# Mutating a nanobody against a Nocardioides anti-sigma factor antagonist

The target is the anti-sigma factor antagonist from Nocardioides: MYAENDLLDIAVTDHGDQTLVTLRGELDLATQGTFRTQVIDLLVSGSNRLVIDLSELDFLDSTGLGALIGIRRRAHALQGSMTLVCPTHAVMELFSIAGLEKVFDIRPSLDVALDSGVPQA

The starting nanobody, numbered sequentially, is: QVQLQESGGGLVQAGGSLRLSCAASGSILSNYIRGWYRQAPGKLRELVAAINPDGVTIYADSVKGRFTISRDNAKNTVYLQMNSLKAEDTAVYYCNAFEVAGGEAYAYWGQGTQVTVSS

Backbone model:
């Protein structure tokens, strides 16, 4: 399905009307297409309250930033939201240099981002 | 039509230095975040350094203290000074320019310049 993008693992979990998207690895030119495709499919299917867990995202480049911006824009157009959780220090530095730290809704933990608190497996 | 062109790559001995340049044409990129990425054989592209319009910089942990990014807006050019080079710095180096405006992201990539560090 998405096996050719071994450097990004995407896990999707339902939490009521929120959808948790957990990213592991790298979001960049090589992997952003897979990420966009999966999340757009969620949005088209009606899952428009997205919570994206960045705690295990090791690398993010400008193309990956563009993917996040584009997904946020689509979610908002559908009267939904995109919340980012626990970016690493490196990812936060990129957000800061790009002026996006006050554009993105960034939360320090899943407890704060999810209506029900801790995600279930 | 914005185009980015890298130059300054080549073969260098471990411990040596190189300076990469990235000239932009077709538009003035003074309001863009300018950056350098690299891709080693069999690996994905990774951030090396970036500089924003205010001159704030970030660096990958692996290059801190050895590499310096700078920009010359009058020449529409960014530079990467690479000192104390190691074999693991061998890669194709790509320059990048990125802007977020009006809820959209605009990015340009160069074609890449090879840096090879021999032991």
């Amino acid at each position: 399905m998405y096996a050719e993008n071994d450097l990004l693992d995407i896990a999707v979990t339902d939490h009521g009307d929120q959808t948790l998207v957990t990213l592991r690895g790298e979001l960049d030119l090589a992997t952003q297409g897979t990420f966009r495709t999966q999340v757009i499919d969620l949005l088209v299917s009606g899952s428009n309250r997205l919570v994206i867990d960045l705690s295990e995202l090791d690398f993010l480049d400008s193309t990956g930033l563009g993917a996040l911006i584009g997904i946020r824009r689509r979610a908002h157009a559908l009267q939904g939201s995109m919340t980012l959780v626990c970016p690493t220090h490196a990812v936060m530095e990129l957000f800061s240099i790009a002026g996006l730290e006050k554009v993105f809704d960034i939360r320090p933990s899943l407890d704060v981002a999810l209506d029900s608190g801790v995600p279930q497996a | 039509q914005v185009q980015l062109q890298e130059s300054g790559g080549g073969l260098v001995q471990a411990g040596g230095s190189l300076r990469l340049s990235c000239a932009a044409s077709g538009s003035i990129l003074s309001n863009y975040i300018r950056g350098w990425y690299r891709q080693a054989p069999g690996k994905l592209r990774e951030l090396v350094a970036a500089i924003n319009p205010d001159g704030v910089t970030i660096y990958a942990d692996s290059v801190k203290g050895r590499f310096t990014i700078s920009r010359d807006n009058a020449k529409n050019t960014v530079y990467l000074q690479m000192n104390s080079l190691k074999a693991e710095d061998t890669a194709v180096y790509y320059c990048n320019a990125f802007e977020v405006a009006g809820g959209e992201a605009y990015a340009y990539w160069g074609q890449g310049t090879q840096v090879t560090v021999s032991s």

All structures and binding effects here are computed by a model rather than measured.

## Step 1: G102K and G103R

G102K with G103R is predicted to diminish binding sharply. These CDR3 glycines sit at the edge of target R73, and the mutant cannot be placed reliably. Charge repulsion or lost loop flexibility could be responsible.

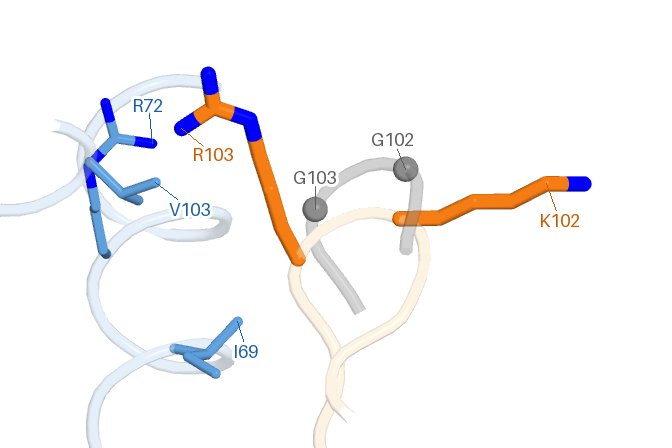
G102K and G103R near target I69, R72 and V103, with old side chains gray, new ones orange and target residues blue. Only one of the repeated predictions is pictured each time, with dashes for its possible hydrogen bonds; a bond that most other predictions lack is treated as absent in the text.

## Step 2: I58V and F98E

Pairing I58V with F98E is also predicted to diminish binding greatly. In the starting binder, I58 in CDR2 rests against target E93 and I97, and F98 in CDR3 against target S62 and L65. No dependable complex emerges, plausibly because a carboxylate is costly to bury beside leucine.

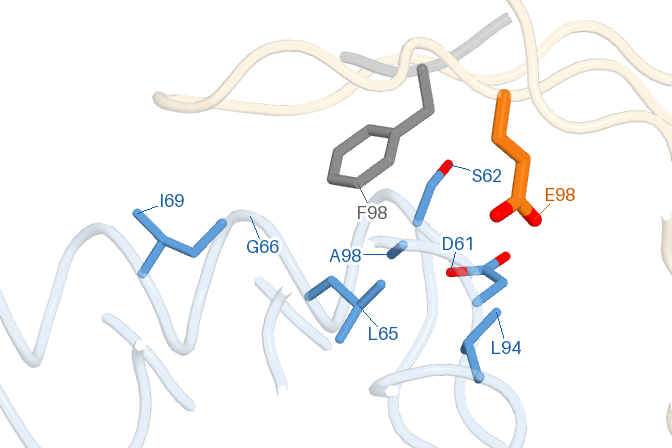
F98E among target S62, L65, L94 and A98.

## Step 3: I51F and N52W

I51F and N52W, both in CDR2, are predicted to diminish binding severely. Binder I51 only grazes target I97, but N52 lies against it and hydrogen-bonds to its backbone. The mutant's position is uncertain; tryptophan may be too bulky to preserve that bond.

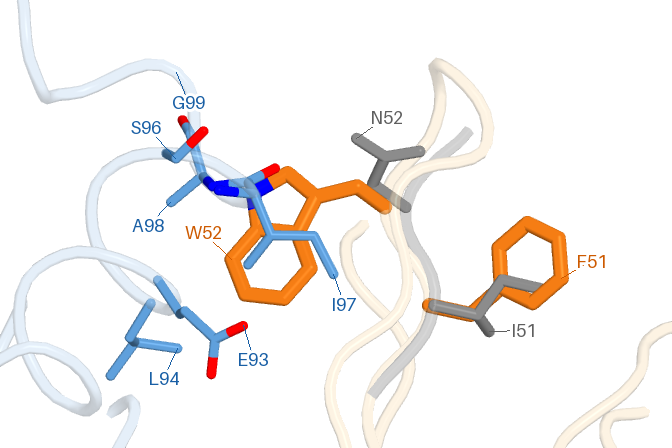
I51F and N52W overlaid on the earlier pose, near target S96, I97 and A98.

## Step 4: F98L and G102L

With F98L and G102L, predicted binding diminishes, and the model settles on no clear arrangement. Leucine offers target S62 and L65 less surface than the ring does, while replacing glycine may strain the loop near target R73.

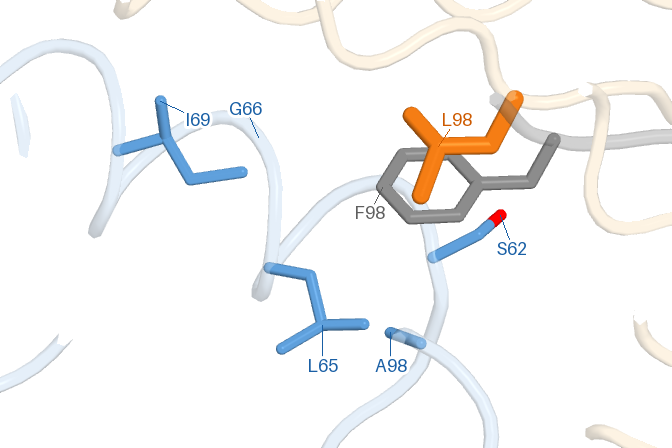
F98L beside target S62, L65 and A98.

## Step 5: I51Y and E104R

I51Y plus E104R is predicted to diminish binding. Binder I51 is peripheral, whereas E104 in CDR3 forms a salt bridge with target R73. Reversing the charge probably turns attraction into repulsion, though there is no reliable structure to check.

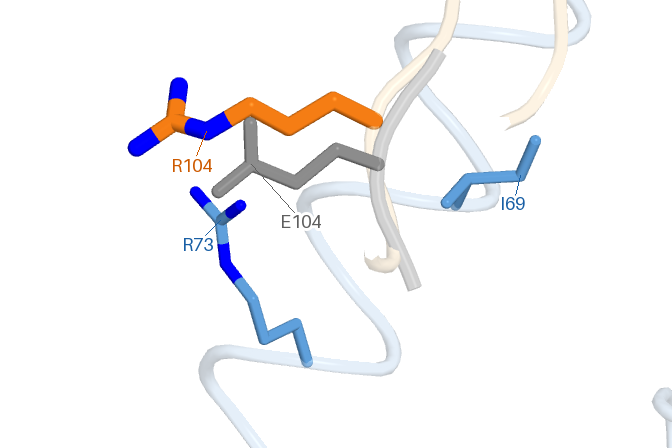
E104R beside target I69 and R73.

## Step 6: F98L and E104Q

Combining F98L with E104Q is expected to diminish binding steeply. The binder gives up its ring against target L65 and its charge opposite target R73, and its placement becomes uncertain. Either loss could matter. The starting sequence remains the best design so far.

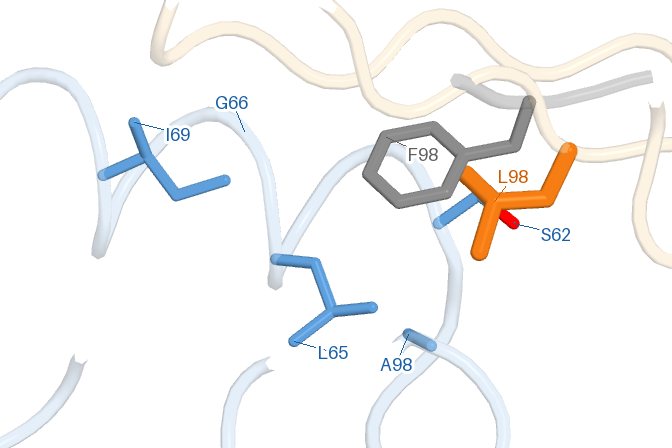
F98L with target S62, L65, G66 and I69.

## Step 7: V100I and A105V

V100I and A105V, both in CDR3, are predicted to boost binding strongly. Binder I100 keeps valine's contacts with target I69 and L100. Where alanine only brushes target G66 and I69, V105 sits against target S62 and G66.

Glycine has no side chain, so G66 leaves room on the target helix that a somewhat larger nonpolar group probably fills. Both mutations are carried forward.

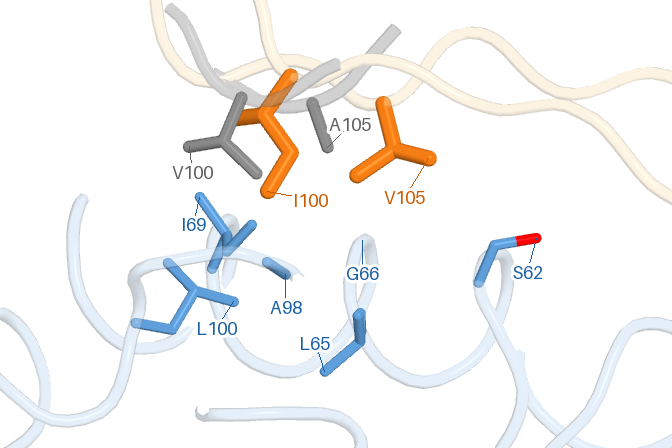
V100I and A105V against target S62, G66, I69 and L100.

## Step 8: G55D and A107D

Adding G55D and A107D is predicted to boost binding. Binder position 55 in CDR2 makes no lasting contact before or after. In CDR3, A107 hardly reaches target S62, but D107 hydrogen-bonds to target S62 and T63, including the T63 backbone. Binder N52 also regains its bond to the target I97 backbone.

Target S62 and T63 begin a helix, where exposed backbone NH groups and hydroxyls suit a carboxylate. That makes A107D the likelier contributor, although it is not tested alone. Both mutations join the best design so far.

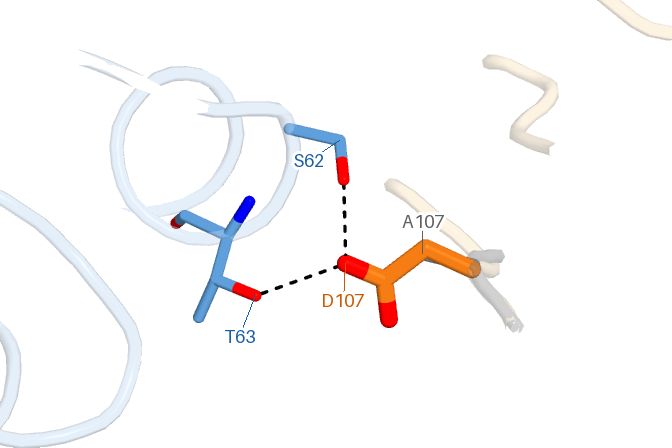
A107D beside target S62 and T63.

## Step 9: I58T and N96Y

Predicted binding diminishes sharply with I58T and N96Y. Binder T58 still touches target I97 and now hydrogen-bonds to target E93. In CDR3, Y96 loses asparagine's bond to target S62, and binder D107 lets go of the target T63 backbone. The large ring may disrupt this polar cluster.

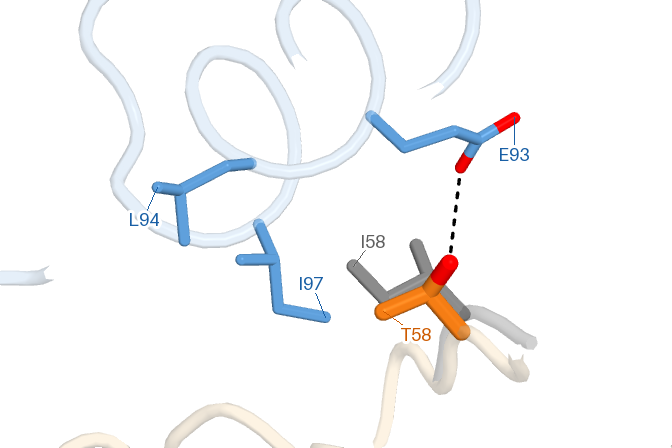
I58T near target E93, L94 and I97.

## Step 10: T57M and V105L

T57M with V105L leaves predicted binding about the same. Binder position 57 in CDR2 stays marginal. L105 extends its reach to target L65 and I69, but binder I33 and V56 slip off target I97, perhaps cancelling any gain. Neither mutation is kept.

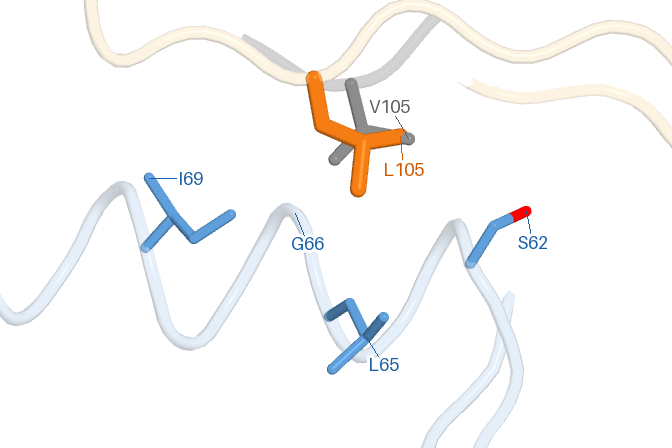
V105L against target S62, L65, G66 and I69.

## Step 11: F98H and E104N

F98H and E104N are predicted to diminish binding greatly. In the best design so far, F98 nestles among target S62, L65, L94 and A98. Histidine is probably too polar for that patch, and asparagine cannot keep the salt bridge to target R73. The mutant has no trustworthy placement.

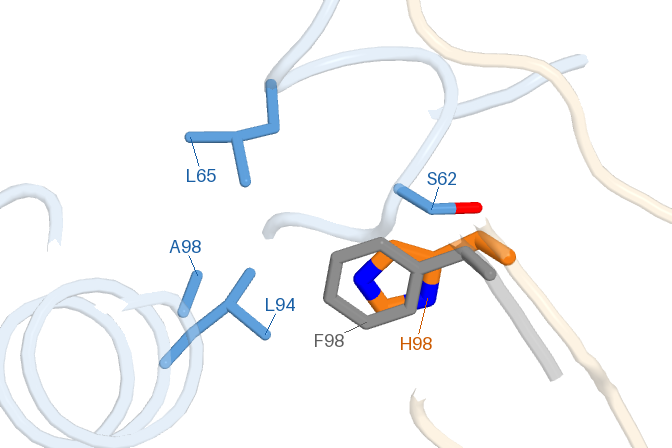
F98H among target S62, L65, L94 and A98.

## Step 12: N52V and G103D

Together, N52V and G103D diminish predicted binding severely, leaving the complex unresolved. Valine's side chain cannot hydrogen-bond to the target I97 backbone. Aspartate might seem suited to target R73, but binder G103 bonds to it through its backbone, possibly in a conformation that needs glycine.

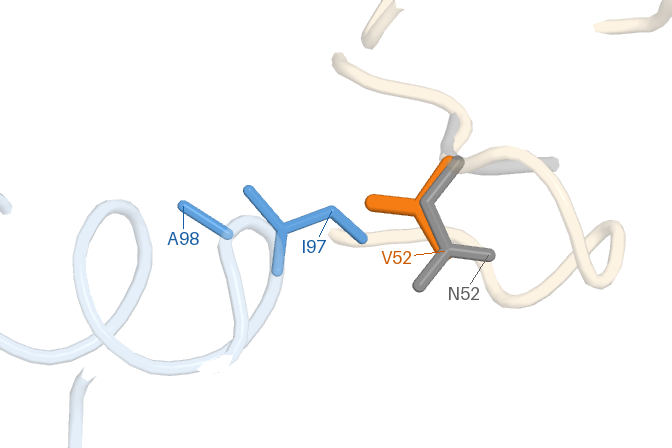
N52V overlaid on the earlier pose, beside target I97 and A98.

## Step 13: I33M and G102Q

I33M plus G102Q is predicted to diminish binding substantially. In CDR1, M33 keeps isoleucine's contacts with target I97 and A98 and reaches target L94, which binder F98 no longer touches. Q102 loses glycine's backbone bond to target R73. Crowding of the ring or a reshaped loop could explain the drop.

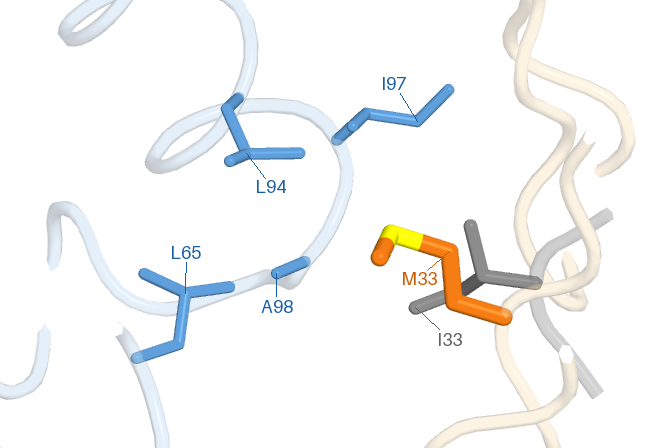
I33M near target L65, L94, I97 and A98.

## Step 14: V56W and V105N

The model predicts that V56W and V105N greatly diminish binding. In CDR2, W56 only skims target I97, where valine fits closely. N105 loses contact with target S62 and G66, and binder G103 loses its bond to target R73. Both mutated sites may prefer compact nonpolar side chains.

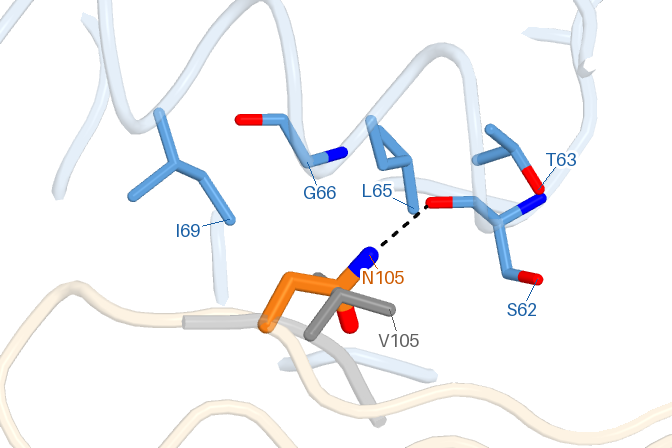
V105N near target S62, G66 and I69.

## Step 15: V56L and I58T

Predicted binding is essentially unchanged by V56L and I58T, and neither is kept. Both side chains still meet target I97, and T58 adds a hydrogen bond to target E93. Since I58T is tolerated here, N96Y becomes the likelier cause of the loss in step 9.

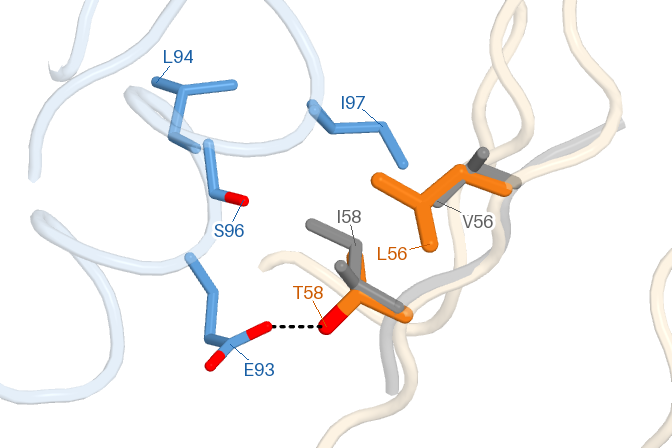
V56L and I58T beside target E93 and I97.

## Step 16: V105F and D107N

V105F with D107N is predicted to diminish binding sharply. Binder N107 still bonds to target S62 and T63 but loses its charge and the T63 backbone bond. F105 adds contact with target I69 and binder W109 bonds to target T63, yet binder I33 and V56 leave target I97. The ring may shift the binder, or the amide may suit the helix end less well.

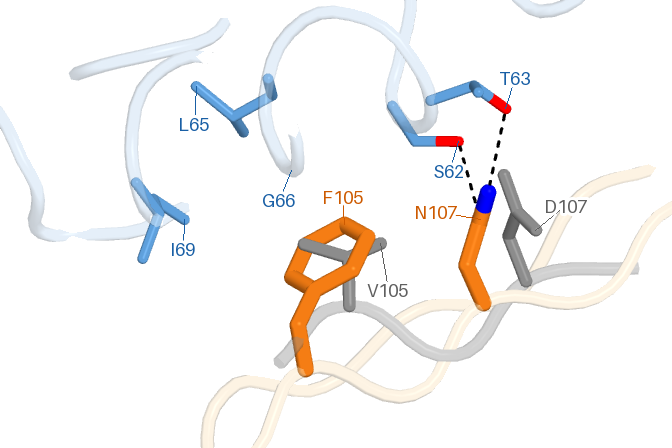
V105F and D107N near target S62, T63, G66 and I69.

## Step 17: I33V and I100V

I33V and I100V make little difference to predicted binding and are not kept. Binder V33 holds target I97 but loses target A98, while V100 still meets target I69 and L100. This tolerated reversal hints that A105V supplies much of the gain in step 7.

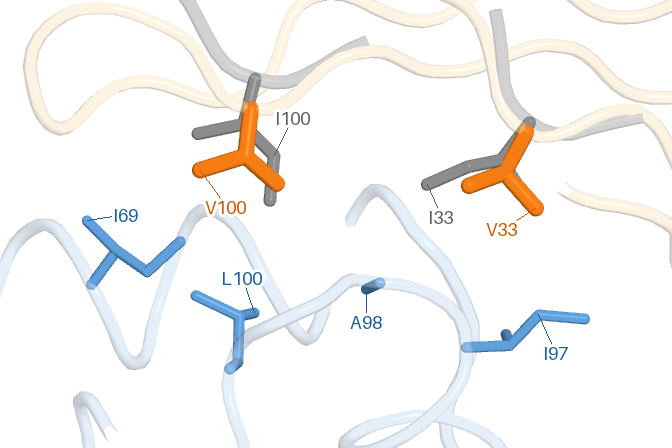
I33V and I100V with target I69, I97, A98 and L100.

## Step 18: N52F and D107E

With N52F and D107E, binding is predicted to diminish greatly, and no convincing complex forms. Phenylalanine cannot replace asparagine's bond to the target I97 backbone, and glutamate may be too long to fit target S62 and T63 as aspartate does.

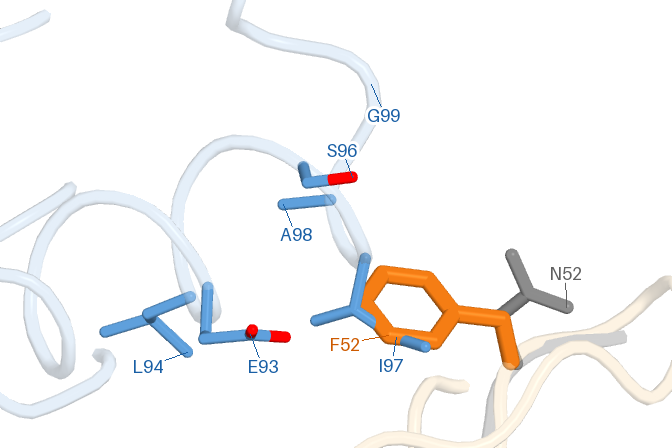
N52F overlaid on the earlier pose, near target S96, I97 and A98.

## Step 19: F98V and I100V

F98V and I100V are predicted to diminish binding severely, and the binder's orientation is uncertain. Because I100V is tolerated in step 17, suspicion falls on F98V: valine is probably too small to span target L65, L94 and A98.

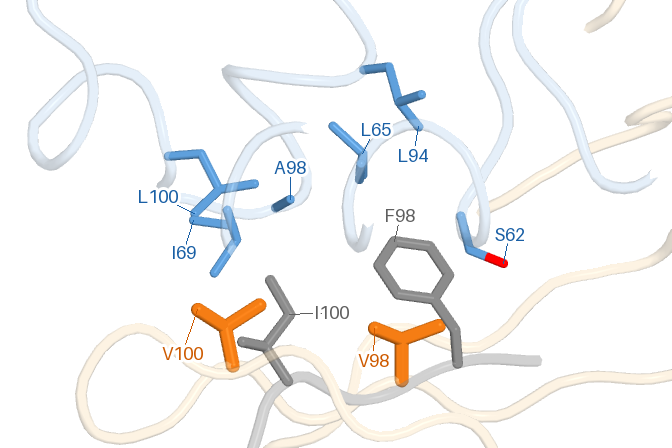
F98V and I100V among target L65, I69, L94, A98 and L100.

## The final design

The best design overall carries V100I, A105V, G55D and A107D, which together are predicted to boost binding greatly over the start: QVQLQESGGGLVQAGGSLRLSCAASGSILSNYIRGWYRQAPGKLRELVAAINPDDVTIYADSVKGRFTISRDNAKNTVYLQMNSLKAEDTAVYYCNAFEIAGGEVYDYWGQGTQVTVSS

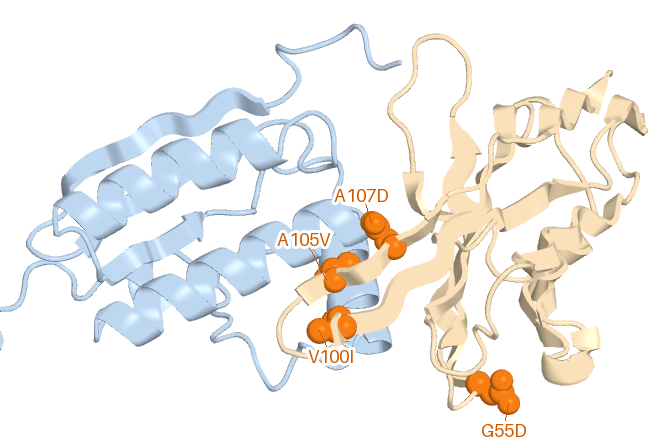
The final complex, with the target pale blue, the binder pale orange and the mutated side chains as orange spheres.

## What this target wants

The predictions favor nonpolar cover for the target's helices: an aromatic binder F98 against target L65, L94 and A98, and medium aliphatic side chains at binder 33 and 56 around target I97. Binder 58 accepts isoleucine or threonine, 100 takes isoleucine or valine, and 105 suits valine or leucine over target G66.

Around that core, they favor precise polar partners. Binder N52 bonds to the target I97 backbone, while binder N96 and D107 meet the helix start at target S62 and T63. Binder E104 and the backbones of G102 and G103 hold target R73. In the framework, the unmutated R45 forms salt bridges with target D28 and D61.

Since the mutations come in pairs, individual preferences are inferences. Still, the predictions argue against replacing binder glycines 102 and 103, making F98 smaller or polar, removing the negative charge at 104 or 107, or putting large rings at 52, 56, 96 or 105.